# A nanobody on a bacterial nucleotidyl transferase domain

The surface this nanobody covers is made of a helix, a strand and a short stretch of loop, where charged side chains mix with hydrophobic ones. It belongs to a bacterial polymerase nucleotidyl transferase domain-containing protein.

Target sequence: MFIHEREALKDVIQALRGRLRGKIVSAHAFGSRVRGSHNEWSDFDLLVIVDGRTTALEKEVIGIIVEEEMKKGLSFAPVVKDIREFELEKRFHTPFYENIVKEGVPL

Starting nanobody: EVQLVESGGGLVQPGGSLTLSCAASGFTFSDYYFAWYRQAPGKKRELVAFIMDDGTPLYMDSVKGRFTISRDNAKNSVYLQMNSLRAEDTAVYYCAAKNRRTSLWSWGQGTLVTVSS

In silico complex, binder last:
Amino acid sequence: MFIHEREALKDVIQALRGRLRGKIVSAHAFGSRVRGSHNEWSDFDLLVIVDGRTTALEKEVIGIIVEEEMKKGLSFAPVVKDIREFELEKRFHTPFYENIVKEGVPL
Amino acid sequence: EVQLVESGGGLVQPGGSLTLSCAASGFTFSDYYFAWYRQAPGKKRELVAFIMDDGTPLYMDSVKGRFTISRDNAKNSVYLQMNSLRAEDTAVYYCAAKNRRTSLWSWGQGTLVTVSS
């Protein structure tokens, strides 16, 4: 992942934090574009961990990320998870959690 | 298995209109967000329009007021109404479906839109 792409992803996460007033716990980039093994349709996979995930909050996160995708010309694929749900994945060593540990890039 | 089939592309004059359709099968339609992407020759793929499961749309700036994305859950179809077409709208248009839970995308084969002056 190139430095300017990483900086653009950090800007998107900072926009989320500013608009959602402390609901964003953490974020990571992951997936084939981070590894360099992506196909031509792959996006930057973004994990966004939130506190108190509702359908409304998830849609706000998706909407902000889509707006930023349209502005920046990068392709994003957001995955929104609640911090409590992610903690369970950690305890059970799910494949998703293990992949984030293995290759995730903190934003 | 998700399948997406685009139709409605063709040759149109500047200022003209086209309706693109995307027939979706192999999944529960309401579990997905949908998008139209386009790719012009020599350019990167760009997100044109996005529609949430509740029908809330988002558009890139250059198409606002000209393009309308919609979804019909009863017909498992997504549409892109394109009005006031310009030469720069010439591209292959792709329908895409995003699984709300997994964030995995599924893609159609594309339909060519040519706007010729």

Every structure and effect here is predicted, and none rests on a measurement. Numbering runs sequentially along each chain rather than by an antibody scheme. Each variant makes one swap in the working design, the best binder so far, and is compared with it.

## The CDR loops at the helix and strand

Is the K98F variant a gain, a loss or neutral for binding?

A predicted gain. In CDR3, lysine lies against target P78 and hydrogen bonds to its backbone. Phenylalanine gives up that bond but keeps the packing, and a ring may suit proline's nonpolar face better. Binder R100 also gains a salt bridge to target E58, and binder K44 a hydrogen bond to the backbone of target G73. K98F joins the working design.

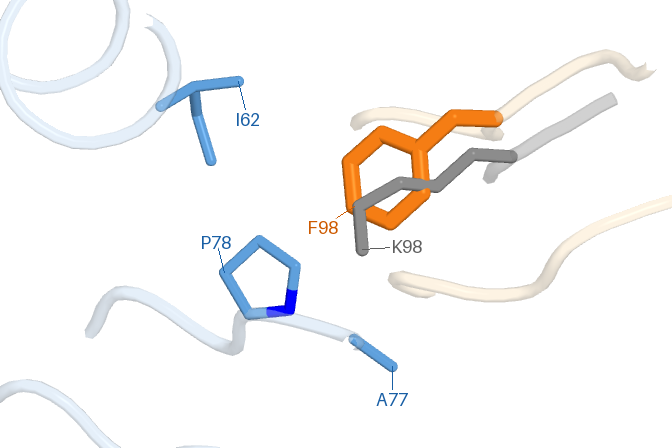
K98F beside target I62, A77 and P78, with the old side chain gray, the new one orange and target residues blue. In every panel, a dashed line is a polar contact in that particular model; the discussion ignores those that don't recur across predictions.

If we make F98I, do we gain, keep or lose affinity?

Predicted affinity falls sharply. Phenylalanine rests on target P78, whereas isoleucine finds no lasting contact. Hydrophobicity alone seems insufficient without the ring's reach and flat shape. F98 stays.

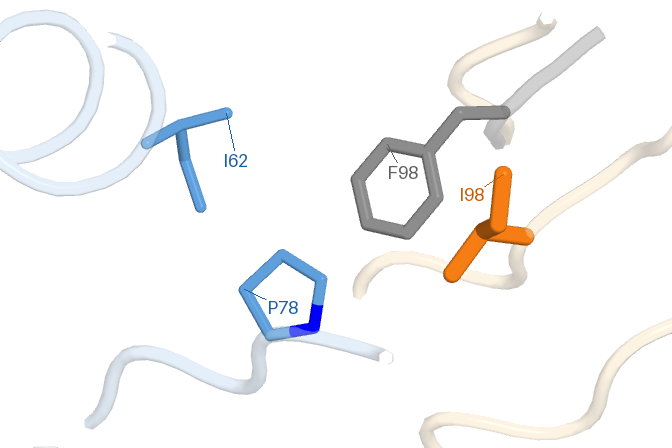
F98I near target I62 and P78.

Suppose the working design acquires Y33N: which way does binding move?

Steeply downward, by prediction. The CDR1 tyrosine leans on I62 of the target helix. With the small, polar asparagine, the nanobody cannot be placed reliably, so lost hydrophobic cover is only a plausible explanation. Y33 is kept.

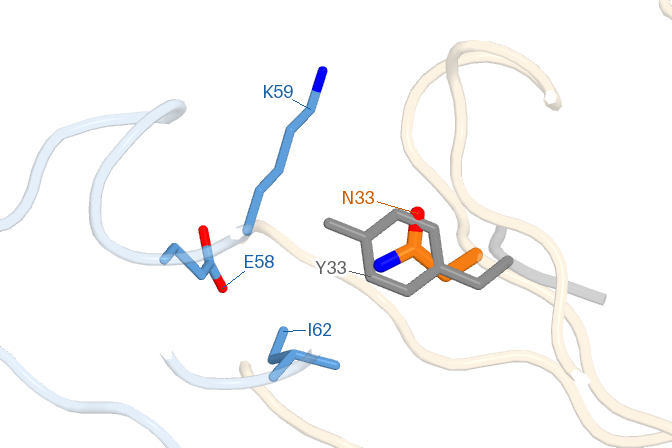
Y33N with target E58, K59 and I62.

What is the net effect of D53W on binding?

Essentially none is predicted. This CDR2 position trades a salt bridge with target K59 for packing across target T55, E58, K59 and I62. Binder M52 and T56 also gain helix contacts, but binder R45 loses its polar links to target D43 and S75. The changes may cancel out, and D53 remains.

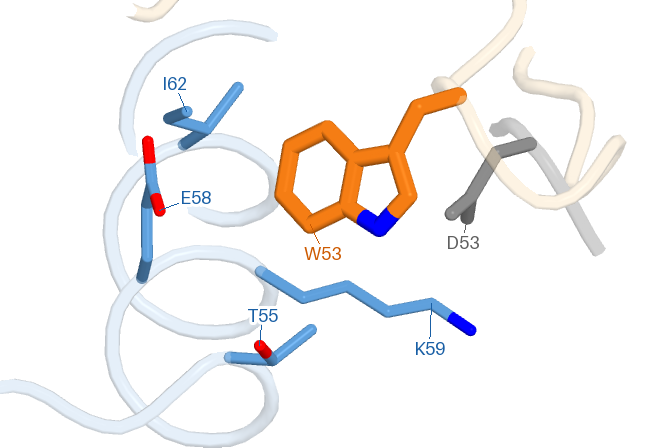
D53W alongside target T55, E58, K59 and I62.

Does R100P count as a gain, a loss or neutral?

A computed gain. The CDR3 arginine forms a salt bridge with target E58, while proline only grazes target E58 and I62. The contacts do not explain the improvement, though proline may stiffen the loop in a useful shape. R100P is carried forward.

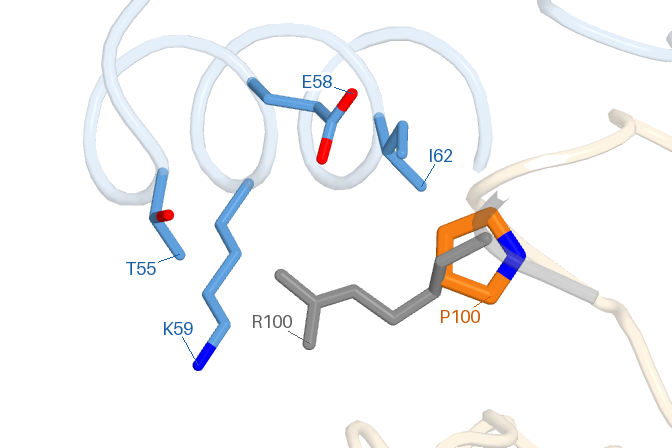
R100P near target T55, E58, K59 and I62.

If we then make P100E, what happens to affinity?

It is predicted to drop a long way. In place of proline's light touch, glutamate brings a negative charge close to target E58. Repulsion is a likely cause, perhaps along with a looser loop. P100 stays.

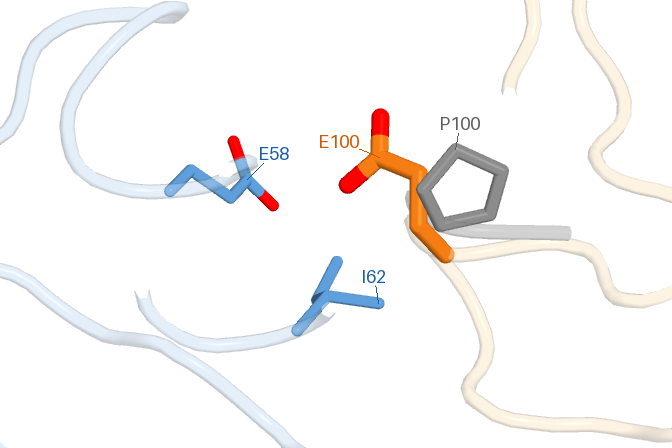
P100E next to target E58 and I62.

## The surface under CDR1 and CDR3

Were the working design to take Y33E, where would binding go?

Far down, by prediction. The tyrosine now packs against both K59 and I62 of the target. Glutamate could in principle pair with that lysine, but no dependable bound arrangement emerges. A complementary charge apparently cannot replace the ring, and Y33 remains.

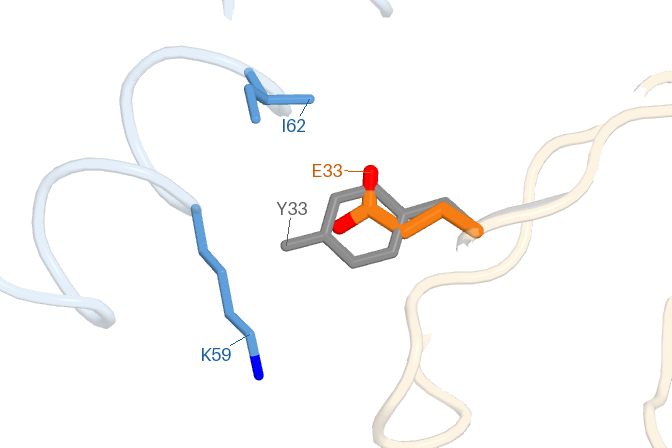
Y33E laid onto the working design's pose, beside target K59 and I62.

What does F98K do to binding overall?

It brings a large predicted loss. The restored lysine hardly reaches target P78, where phenylalanine sits against it. The binder's framework suffers too: Y37 stops packing on target E69, and R45 loses its hydrogen bond to the backbone of target W41 and its salt bridge with target D43. The ring may help seat the whole nanobody, and it stays.

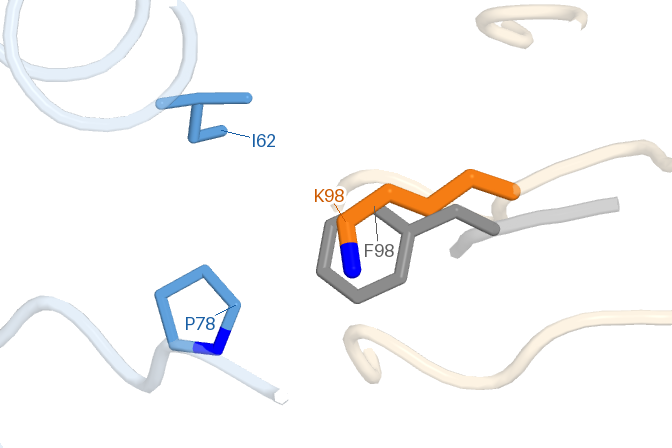
F98K with target I62 and P78.

How should Y33F be classed: gain, loss or neutral?

Neutral, as modelled. Phenylalanine covers target K59 and I62 just as tyrosine does, which suggests that the ring matters and the hydroxyl adds little. The working design keeps Y33.

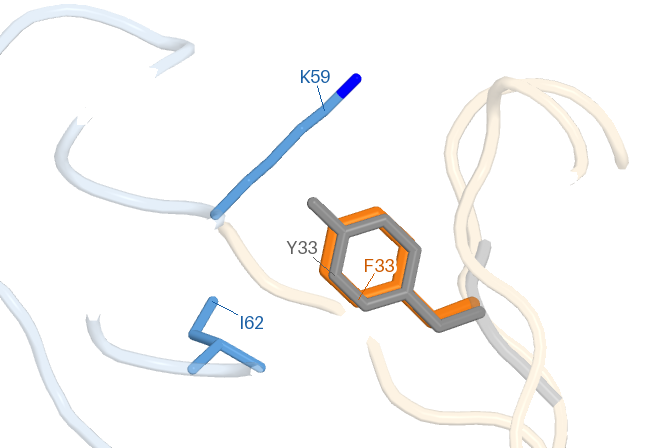
Y33F beside target K59 and I62.

If we make Y33L, does affinity rise, hold or fall?

It is expected to fall. Leucine still meets target K59 and I62, and binder K44, L47 and D53 pick up packing. However, binder Y37 loses its hold on target E69, and binder R45 its hydrogen bond to the backbone of target W41. Leucine seems only a partial substitute for a ring, so Y33 stays.

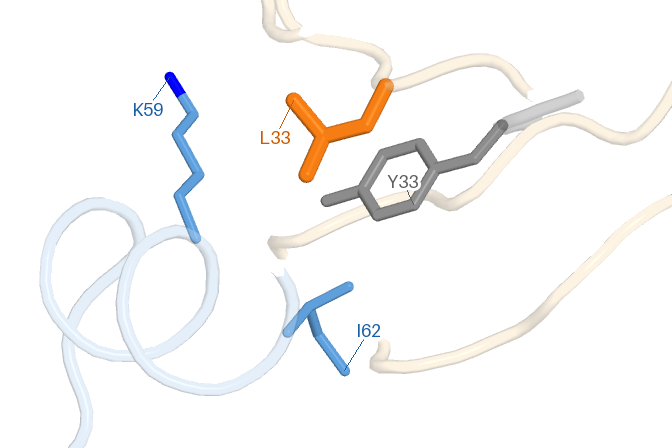
Y33L near target K59 and I62.

Imagine the working design with S103G: which direction does binding take?

Upward, as modelled. This CDR3 serine hydrogen bonds to the backbone of target P78 and touches target V79, whereas glycine merely skims the strand from A77 to V79. Binder F98 now reaches target I62 as well, while binder M60 leaves target M70. Removing the side chain may let the loop settle its ring more snugly. S103G enters the working design.

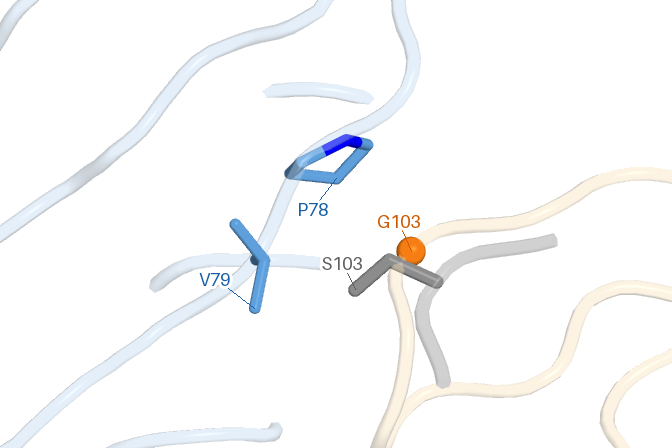
S103G alongside target P78 and V79.

## CDR2 along the helix

What is the net result of M52L?

A large loss in predicted binding. Methionine lies along target K59, but the shorter, branched leucine holds no stable contact, perhaps for lack of reach. Binder Y33 also slips off target K59, and binder R45 loses its hydrogen bond to target S75. New packing between binder W107 and target W41 does not compensate. M52 is retained.

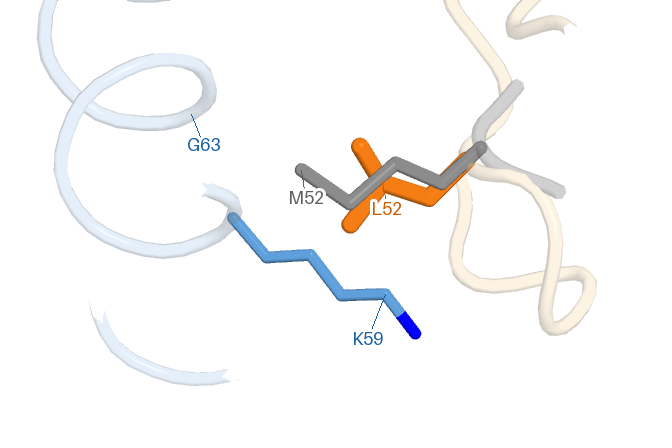
M52L with target K59 and G63.

Is M52Y a gain, a loss or neither?

Neither, according to the prediction. Tyrosine preserves methionine's packing on target K59 and adds hydrogen bonds to the backbone of target K59 and G63. Binder M60 regains target M70, while binder L58 loses target E67. Length again seems to count, though the added bonds bring no clear benefit. M52 stays.

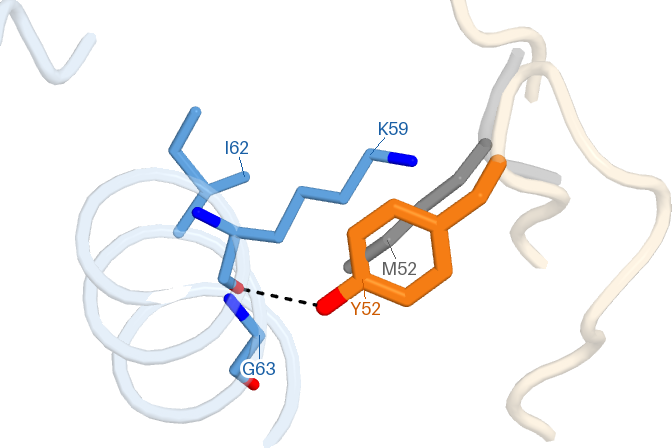
M52Y beside target K59, I62 and G63.

## From the strand across to the helix

If we make W105L, how does affinity respond?

Computed affinity falls. The CDR3 tryptophan hydrogen bonds to the backbone of target F76 and rests on target A77. Leucine only brushes target D43, and its smaller surface and lack of a side-chain donor probably explain the loss. W105 is kept.

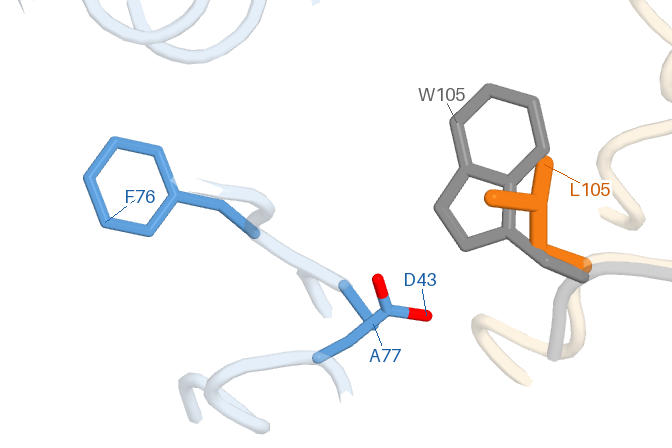
W105L near target D43, F76 and A77.

With G103 now in place, which way would F98K move binding?

Sharply downward, the prediction says. Phenylalanine spans target I62 and P78, and lysine keeps only the P78 contact. Binder Y33 and Y37 lose packing on target K59 and E69 respectively, and the salt bridge from binder R45 to target D43 breaks. A ring linking helix and strand appears to steady the wider interface. F98 remains.

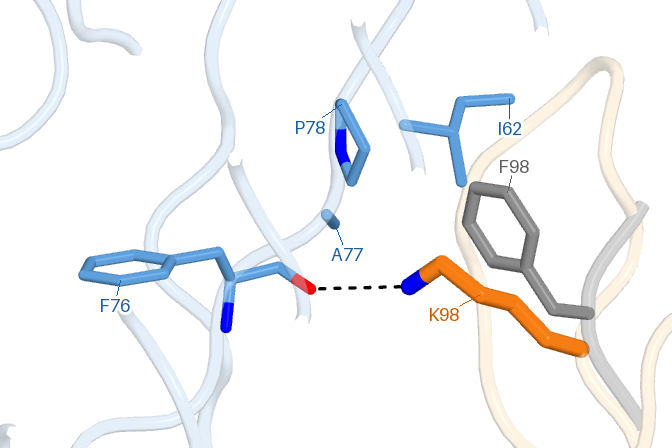
F98K among target I62, F76, A77 and P78.

On balance, what does Y33I do to binding?

It gives a large predicted loss. Tyrosine lies across target K59 and I62, but with isoleucine the nanobody's position is too uncertain for contacts to be read. Branching next to the backbone may make it an even poorer stand-in for the ring than leucine. Y33 is retained.

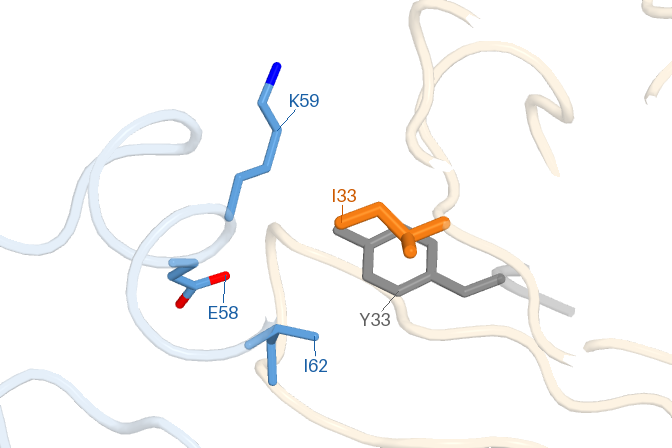
Y33I near target E58, K59 and I62.

Is the Y59W variant a gain, a loss or neutral?

A computed loss. At this CDR2 position, tyrosine and tryptophan alike scarcely meet target M70. Binder Y33 loses its packing on target K59, but the local contacts offer no clear explanation. Binder Y59 stays.

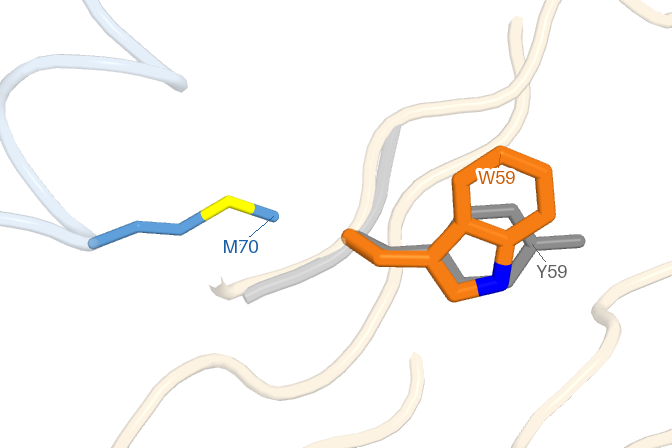
Y59W beside target M70.

## The whole interface

The best design overall carries K98F, R100P and S103G. It is predicted to bind far better than the starting nanobody, with moderate confidence in the modelled interface.

Final nanobody: EVQLVESGGGLVQPGGSLTLSCAASGFTFSDYYFAWYRQAPGKKRELVAFIMDDGTPLYMDSVKGRFTISRDNAKNSVYLQMNSLRAEDTAVYYCAAFNPRTGLWSWGQGTLVTVSS

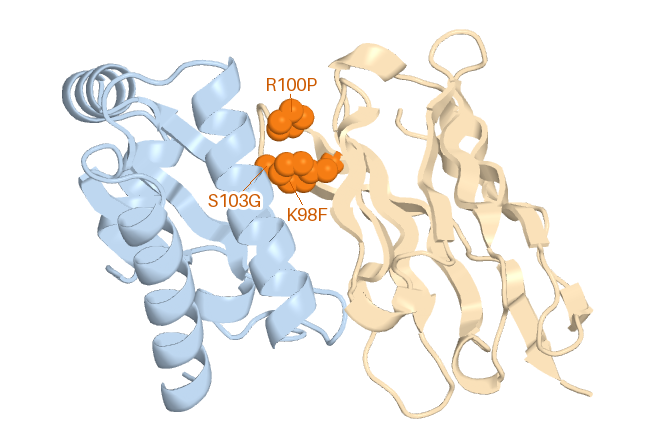
The final complex, with the target pale blue, the binder pale orange and the side chains that differ from the start as orange spheres.

The predictions favor aromatic rings around target I62: phenylalanine at binder 98, reaching across to target P78, and tyrosine or phenylalanine at binder 33, also covering target K59. They prefer a long side chain at binder 52, methionine or tyrosine, and tryptophan at binder 105 against the strand. In CDR3, proline at 100 and glycine at 103 do better than residues with more direct contacts, perhaps by shaping the loop.

Around this core, the model has binder R45 holding target W41, D43 and S75, binder Y37 bonding to target E69, and binder D53 and D54 pairing with target K59, though tryptophan serves about as well at 53. Binder L47, F50 and L58 give the helix hydrophobic cover. The predictions argue against giving up the binder's rings at 33, 98 or 105, placing leucine at 52 or tryptophan at 59, and putting a negative charge at 100 beside target E58.